# Changing an antibody Fv against UPF0102 protein HCG48_11590

The target is UPF0102 protein HCG48_11590 from Cyanophyceae: MSHPPPSGDFPAPRNADPGRAGEDLIARYLHAKGWQILHRRWRCRWGEIDVIALDPTGGTLPTPTLAFVEVKTRNRRSWDAGGLLALTPKKQAKLWKAAGLFLGQFPDFADYPCRFDLALVVREGTTLAIADYLPSAFEQ

The starting Fv, with heavy chain (HC) and light chain (LC) each numbered sequentially: VH: QVQLVQSGAEVKKPGSSVKVSCKASGGTFINLGDHWVRQAPGQGLEWIGRIRLLFGVTNYNQKFKGRATITADKSTSTAYMELSSLRSEDTAVYYCARLVIIDNSHHFYWGQGTLVTVSS VL: QIQLTQSPSSLSASVGDRVTITCSASSSTSYIYWYQQKPGKAPKAWIYYTSRLQSGVPSRFSGSGSGTDYTLTISSLQPEDFATYYCQQYLSSPRTFGGGTKVEIK

Predicted complex (target, then binder):
Amino acid sequence: MSHPPPSGDFPAPRNADPGRAGEDLIARYLHAKGWQILHRRWRCRWGEIDVIALDPTGGTLPTPTLAFVEVKTRNRRSWDAGGLLALTPKKQAKLWKAAGLFLGQFPDFADYPCRFDLALVVREGTTLAIADYLPSAFEQ
Amino acid sequence: QVQLVQSGAEVKKPGSSVKVSCKASGGTFINLGDHWVRQAPGQGLEWIGRIRLLFGVTNYNQKFKGRATITADKSTSTAYMELSSLRSEDTAVYYCARLVIIDNSHHFYWGQGTLVTVSS
Amino acid sequence: QIQLTQSPSSLSASVGDRVTITCSASSSTSYIYWYQQKPGKAPKAWIYYTSRLQSGVPSRFSGSGSGTDYTLTISSLQPEDFATYYCQQYLSSPRTFGGGTKVEIK
Repeated sequence: MSHPPPSGDFPAPRNADPGRAGEDLIARYLHAKGWQILHRRWRCRWGEIDVIALDPTGGTLPTPTLAFVEVKTRNRRSWDAGGLLALTPKKQAKLWKAAGLFLGQFPDFADYPCRFDLALVVREGTTLAIADYLPSAFEQ
Repeated sequence: QVQLVQSGAEVKKPGSSVKVSCKASGGTFINLGDHWVRQAPGQGLEWIGRIRLLFGVTNYNQKFKGRATITADKSTSTAYMELSSLRSEDTAVYYCARLVIIDNSHHFYWGQGTLVTVSS
Repeated sequence: QIQLTQSPSSLSASVGDRVTITCSASSSTSYIYWYQQKPGKAPKAWIYYTSRLQSGVPSRFSGSGSGTDYTLTISSLQPEDFATYYCQQYLSSPRTFGGGTKVEIK
């Protein structure tokens, strides 16, 4: 089965991985805002971080900030039901430990402020849209 | 605002070790790391390493890897630097410095320094 | 590692003079920090992110530069500006300092 080139989309289906399409959207969104995408699906013994990026502004301030981004992709109906946003305390603790390993492995980034962001992506049919982006979605 | 108080001066013999403490107090801030920097008499500044207190992660200048150990105690907001196998050229003032964000700007706050003299 | 070369290593100038200190990096950096140190004292943060003055630093001080070349300028030197000034790169490990520039007032 060939991959027809889309006129305005990337319909290169990667069967059984709808989460990657949402992560791709978020990575493009952040890159378009001037963020530097450092890693995608970075794995360590504590789990996986979906996107690691450097926000050169830190928001409205001239303070570069290292963002560890969790991406959640949901159908419209599931999103409207509202029962989806919390990360368990165990998942939060694993993400903190994974971030620590990243800082140890990449000392050039180890002195930046760190934050944990949550990106919400909604699927409607074959299209994806960013429903919300929540900077500093949880703290230790 | 932020104050860093270091342990007192020490006189050491070659081959021994020294452990310098640095206790932080004051202010609400985001702590980006506790750094150790030394200055030999009449010389410039030399970075030894850093610990990220909440992550427990250390990074060292390769020059000191194997001899320097940086640790911290979150409950007392105290960082420690231990230097082993001391030599006369390790005679220096040792500074701790805390990189923080206050009011969306970076500050390096410095301790008063700890003189370590290594002599036979 | 990134090495920083400061120039001059020392200078003497009169009150009111314009003083410029340079900091050259062995490879590109994003930002340079500057510290002032007086004899017998710990360094003080002076300029961060290349050009931003720390709180309490007089406006006669300024910083500029990019890439490998950075400067600290004192527009009208005052007696209290007698000190040694150090630049520091914060981009890569290990963190490194320039050799210092000693400013003496005649």

Every structure here, and every gain, loss or tie in binding, is a computational estimate rather than a measurement.

## 1. HC R52→P

Should we worry that HC R52→P might wreck binding? Yes, predicted binding is far worse than for the starting design.

In CDR-H2, HC R52 hydrogen-bonds to the backbone of target A110 and Y112. Proline cannot donate such bonds and may also distort the loop. Either could explain why the mutant has no reliable placement on the target.

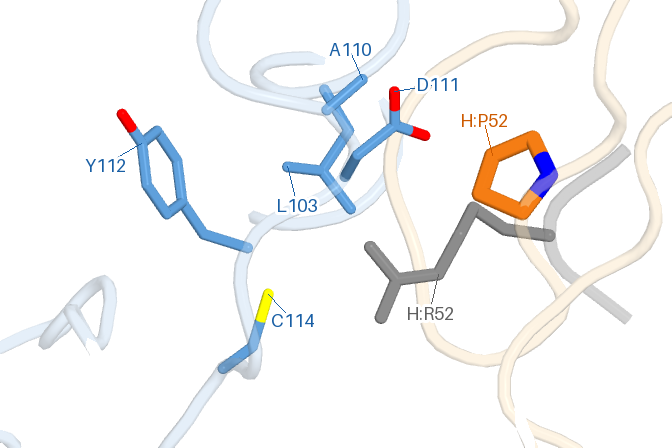
HC R52→P laid onto the earlier pose, with the old side chain gray, the new one orange, and target residues including A110 and Y112 blue. Throughout, dashed lines are the polar contacts of just the one model drawn; the text counts only contacts that most of the models share.

## 2. LC Y31→D

Is LC Y31→D likely to hurt the interaction? No, it is predicted to stay about the same, and the starting design is kept.

LC Y31, in CDR-L1, only grazes target P64, and aspartate finds no lasting contact. Elsewhere, HC N59 gains a hydrogen bond to the backbone of target G104. The ring seems to contribute little in this design.

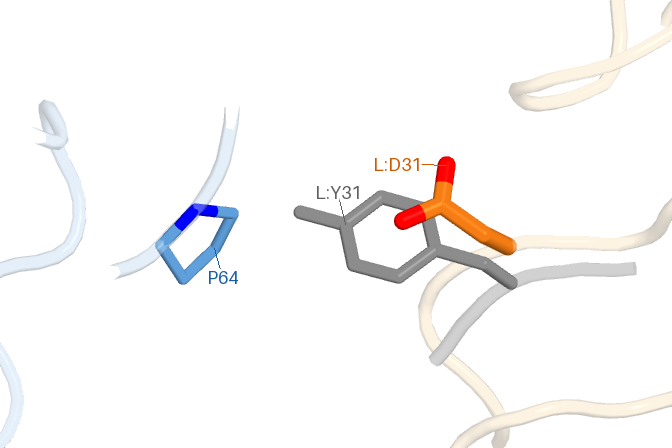
LC Y31→D beside target P64.

## 3. HC N104→G / LC S92→Y

What should we expect from HC N104→G / LC S92→Y? Expect much weaker binding, according to the prediction.

Both original residues are peripheral: HC N104 in CDR-H3 brushes target L61, and LC S92 in CDR-L3 brushes target D108. Such light contacts do not explain why the modelled complex becomes uncertain. Glycine may loosen its loop or tyrosine may crowd its neighbours, but the effects cannot be separated here.

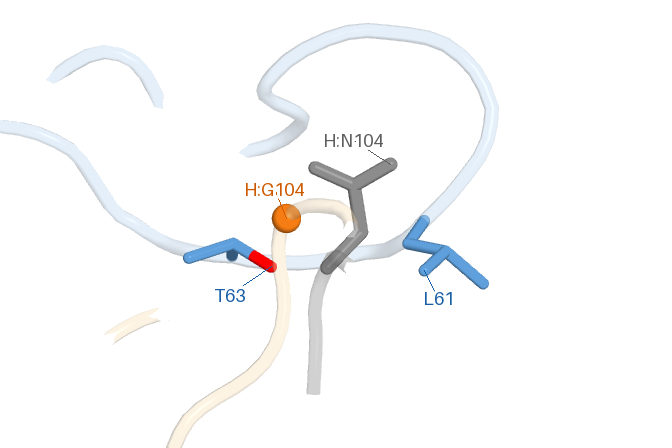
HC N104→G near target L61 and T63.

## 4. HC L54→E

Is the HC L54→E mutant predicted to bind worse than the best design so far? No, it comes out better, and the change is carried forward.

Leucine at this CDR-H2 position hardly reaches target Q140. Glutamate instead rests against W96, on a target helix, and forms a backbone hydrogen bond with it. That engagement plausibly helps, as may having a more water-friendly group at the edge of the site. No salt bridge appears.

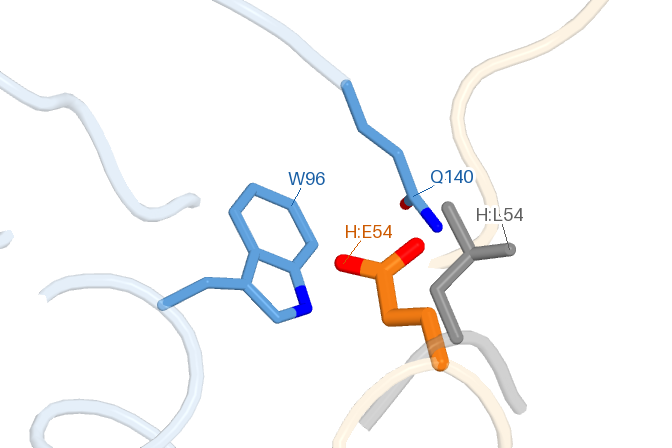
HC L54→E with target W96 and Q140.

## 5. HC N104→I

Is there reason to fear that HC N104→I damages binding? Yes, binding is predicted to worsen.

The asparagine skims target T60 and P62, whereas isoleucine settles against P62, and HC L99 gains contact with target D111. However, LC Y49 loses its packing against target T63 and P64, and LC R52 loses its hydrogen bond to the target P62 backbone. The new hydrophobic contact apparently fails to repay CDR-L2's lost grip on the same loop.

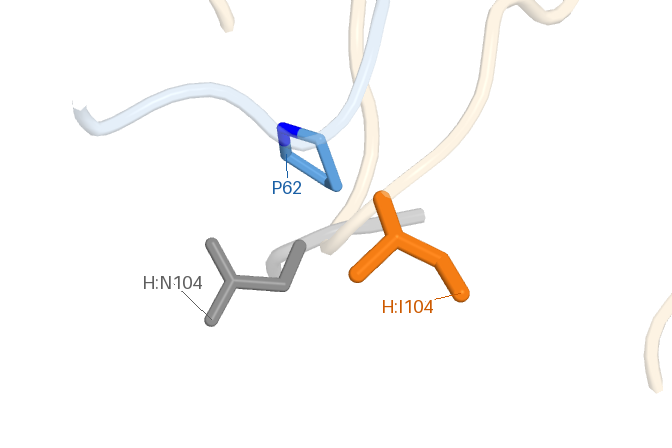
HC N104→I beside target P62, with the old binder laid onto the new pose.

## 6. HC E54→F / HC V57→Q

Would HC E54→F / HC V57→Q be likely to harm the interaction? Yes, the predicted harm is large.

HC E54 engages target W96, while HC V57 lies against G100, L103 and G104 along the same target helix. With both replaced, no convincing bound arrangement emerges. Glycines let a partner come very close to a helix, so longer, polar glutamine may fit badly there, though the phenylalanine could also be responsible.

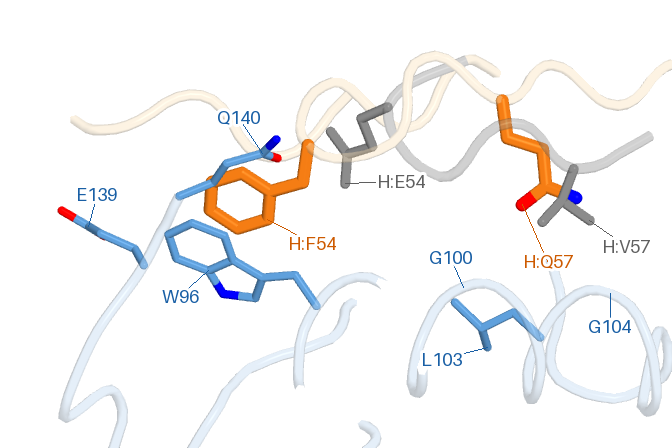
HC E54→F / HC V57→Q with target residues including W96, G100, L103 and G104.

## 7. HC F55→L

What would happen if HC F55→L were applied? Binding is expected to be far weaker.

The ring of HC F55 nestles among target W96, A99, G100 and L103 on the helix and reaches C114 on a strand. Leucine is also hydrophobic, yet the mutant cannot be placed with confidence. This patch probably needs the size and flat face of the aromatic ring.

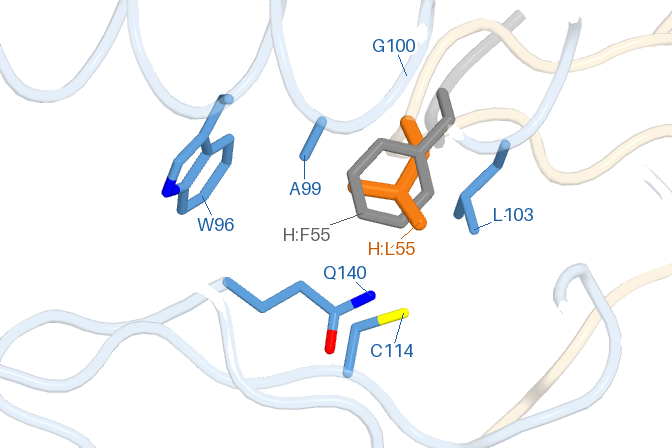
HC F55→L among target residues including W96, A99, G100, L103 and C114.

## 8. HC V57→L

Does HC V57→L fall behind the best design so far? Yes, its predicted binding is worse.

Leucine keeps target L103 but trades G100 and G104 for A110. HC R50 gains a hydrogen bond to the target A110 backbone, while both HC N59 and LC R95 lose their hold on target P107. One extra carbon and a different branch point seem enough to shift the fit along the helix.

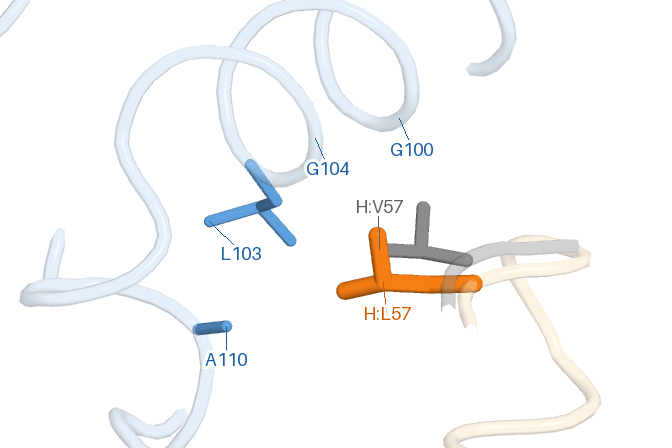
HC V57→L with target G100, L103, G104 and A110.

## 9. HC N104→L / LC Y31→W

Should HC N104→L / LC Y31→W make us nervous? No, it seems to leave predicted binding alone, and neither change is kept.

Leucine at HC 104 only brushes target T60. LC Y31 leans on target P64 in the best design so far, and tryptophan does the same. With contacts so similar, the larger ring and the more hydrophobic loop residue appear to add nothing as a pair.

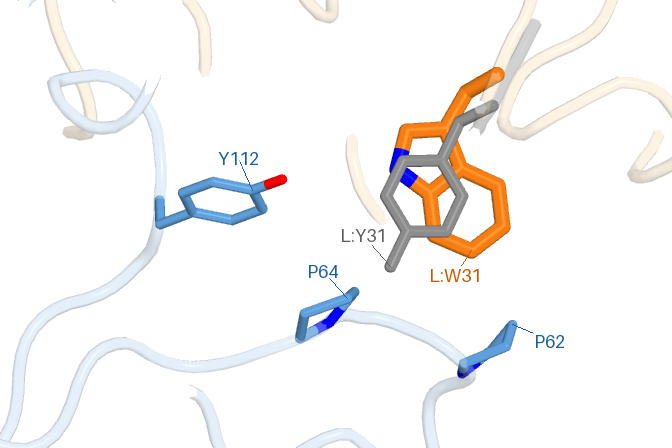
LC Y31→W with target P62, P64 and Y112.

## 10. HC V57→Y

Could HC V57→Y hurt the interaction with the target? Yes, it is predicted to hurt badly.

Compact valine sits close against target G100, L103 and G104, whereas the tyrosine mutant has no well-defined binding position. The ring is probably too bulky for so close an approach, which agrees with the milder setback from leucine.

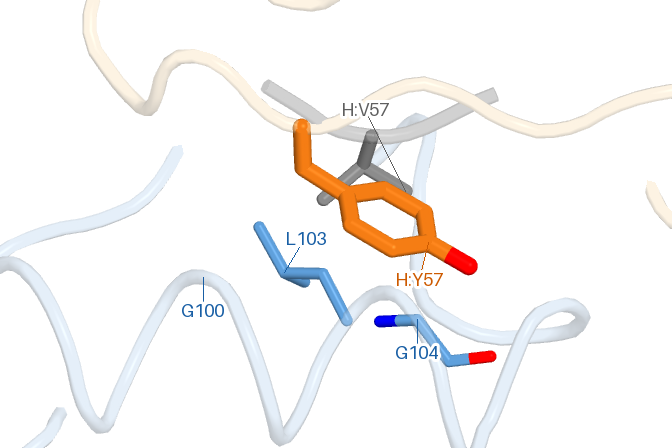
HC V57→Y with target G100, L103 and G104.

## 11. HC E54→N / LC S92→Y

What would you expect from HC E54→N / LC S92→Y? The prediction is weaker binding.

Asparagine preserves both the packing and the backbone hydrogen bond with target W96, and tyrosine turns a faint touch on target D108 into fuller contact. The contacts therefore do not explain the loss. Glutamate's charge or length may matter, or tyrosine may be unwelcome at LC 92, since mutant 3 carries it too.

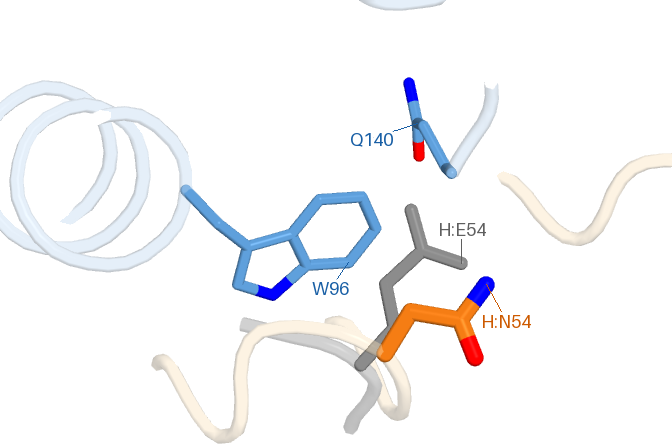
HC E54→N with target W96 and Q140.

## 12. HC N59→M

Is HC N59→M a poorer binder than the best design so far? Yes, it is predicted to be far poorer.

HC N59, in CDR-H2, rests against target P107. With methionine, the Fv's position on the target becomes unclear. A short polar side chain may suit this spot because it can sit near exposed target backbone without crowding it.

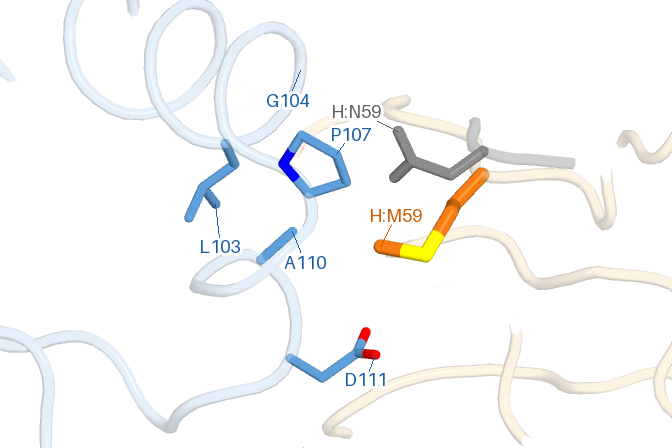
HC N59→M with target residues including G104, P107 and A110.

## 13. LC L91→S / LC S93→V

Should we worry that LC L91→S / LC S93→V might spoil binding? No, it is predicted to enhance it, and both CDR-L3 changes join HC E54 in the best design so far.

LC 91 only grazes target D108 before and after. Valine at LC 93 keeps the backbone hydrogen bond to D108 and adds packing against target P107, whose nonpolar ring suits it. HC R50 and LC R95 gain hydrogen bonds to the backbone of target P107 and D108 respectively, although HC R50 slips off target A110 and HC V57 off target G100.

A closer fit around target P107 and D108 is a reasonable explanation, but neither change is tested alone.

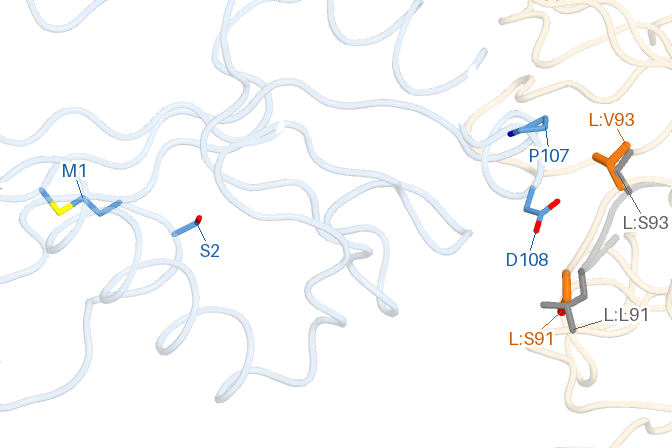
LC L91→S / LC S93→V with target M1, S2, P107 and D108.

## 14. HC E54→V / LC V93→L

Is HC E54→V / LC V93→L likely to weaken the interaction? Yes, the computed loss is large.

The changes replace the HC residue resting on target W96 and the LC residue holding target P107 and D108, and no trustworthy complex results. Valine may serve W96 poorly, or leucine may be too long beside P107. The blame could lie with either or both.

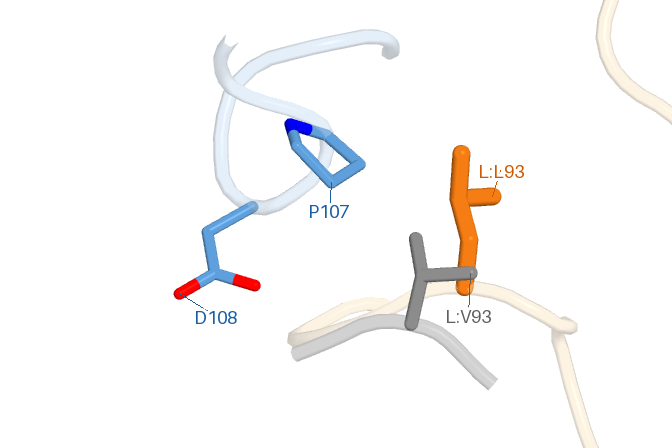
LC V93→L with target P107 and D108.

## 15. LC Y90→F

What should happen with LC Y90→F? Stronger binding is predicted, and this mutant becomes the best design so far.

Both rings lie against target D111 from CDR-L3, and the only difference between them is a hydroxyl. Elsewhere, LC Y31 loses its packing against target P64. These contacts do not account for the gain, though the hydroxyl may have been partly buried without a good partner.

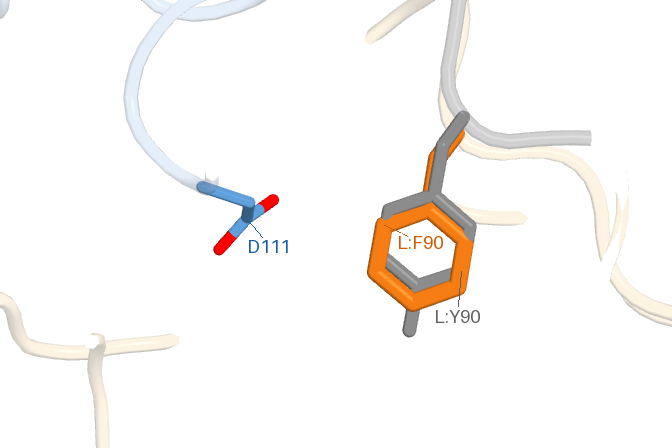
LC Y90→F beside target D111.

## 16. HC E54→Y / LC R95→Y

Does HC E54→Y / LC R95→Y bind worse than the best design so far? Yes, far worse in the prediction.

LC R95, in CDR-L3, forms a salt bridge with target D111, lies against D108 and hydrogen-bonds to the backbone of P107 and D108. Neutral tyrosine cannot reproduce that network, and the mutant finds no dependable binding mode. The lost arginine is a natural suspect, but replacing HC E54 beside target W96 may contribute.

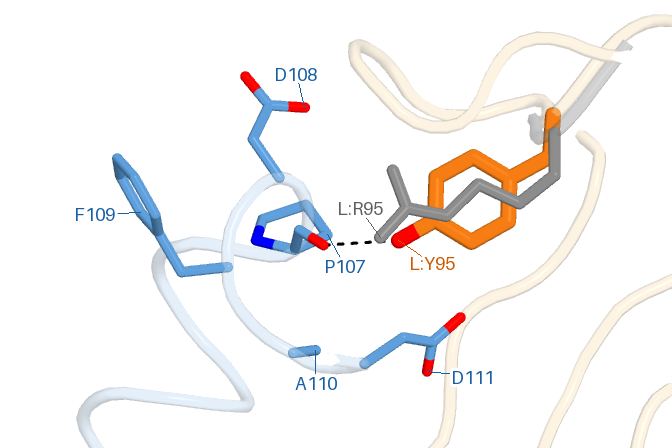
LC R95→Y with target P107, D108, F109, A110 and D111.

## 17. HC R50→K / HC R52→S

Is HC R50→K / HC R52→S cause for concern? Yes, binding is predicted to worsen sharply.

Lysine keeps the salt bridge with target D111, but exchanges arginine's packing on A110 and bond to the P107 backbone for a bond to the A110 backbone. Serine loses HC R52's bonds to target A110 and Y112 and makes no stable contact. HC V57 regains target G100, but HC N59 leaves target P107, and LC V93 and R95 lose their hydrogen bonds to target D108.

Keeping the salt bridge is evidently not enough. Arginine's reach at HC 52 probably matters, as mutant 1 also suggests, although lysine's share of the loss is unknown.

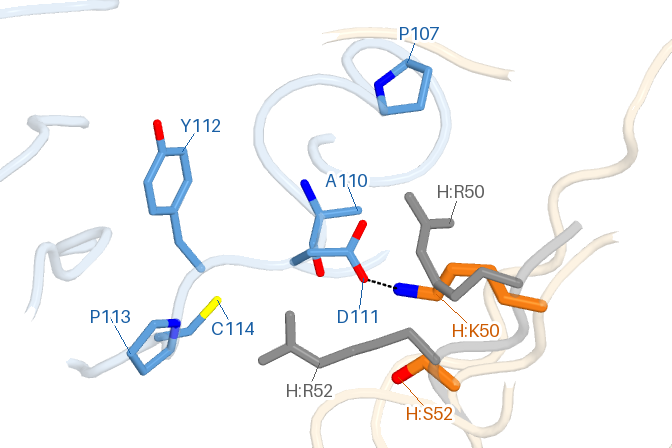
HC R50→K / HC R52→S with target residues including P107, A110, D111 and Y112.

## What this target wants

The best design overall carries HC L54→E / LC Y90→F / LC L91→S / LC S93→V. It is predicted to bind far better than the start, with a confidently modelled interface.

Its sequence is: VH: QVQLVQSGAEVKKPGSSVKVSCKASGGTFINLGDHWVRQAPGQGLEWIGRIRLEFGVTNYNQKFKGRATITADKSTSTAYMELSSLRSEDTAVYYCARLVIIDNSHHFYWGQGTLVTVSS VL: QIQLTQSPSSLSASVGDRVTITCSASSSTSYIYWYQQKPGKAPKAWIYYTSRLQSGVPSRFSGSGSGTDYTLTISSLQPEDFATYYCQQFSSVPRTFGGGTKVEIK

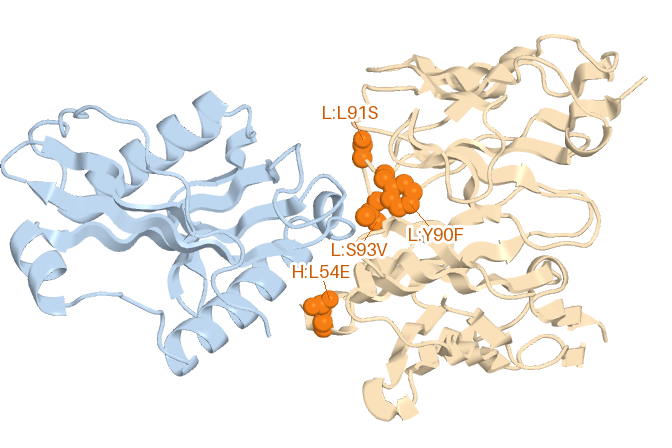
The final complex, with the target pale blue, the binder pale orange and the side chains that differ from the start as orange spheres.

Along the target helix from W96 to G104, the predictions favor a closely fitted CDR-H2: glutamate at HC 54 beside W96, phenylalanine at HC 55 in the hydrophobic patch, and compact valine at HC 57.

Around target P107 to Y112, they favor arginines at HC 50, HC 52 and LC 95. All reach target backbone, and HC R50 and LC R95 also pair with target D111. Short side chains, HC N59 and LC V93, suit target P107, with the valine favored in combination with LC S91. Beside target D111, phenylalanine is preferred to tyrosine at LC 90.

The target loop from T60 to P64 appears to offer less to gain, and LC 31 tolerates quite different residues. Even so, the hold of LC Y49 and LC R52 on that loop looks worth preserving.

The predictions argue against removing the ring at HC 55, enlarging HC 57 or HC 59, giving up the arginines, or adding a hydrophobic contact at the edge at the expense of its neighbours.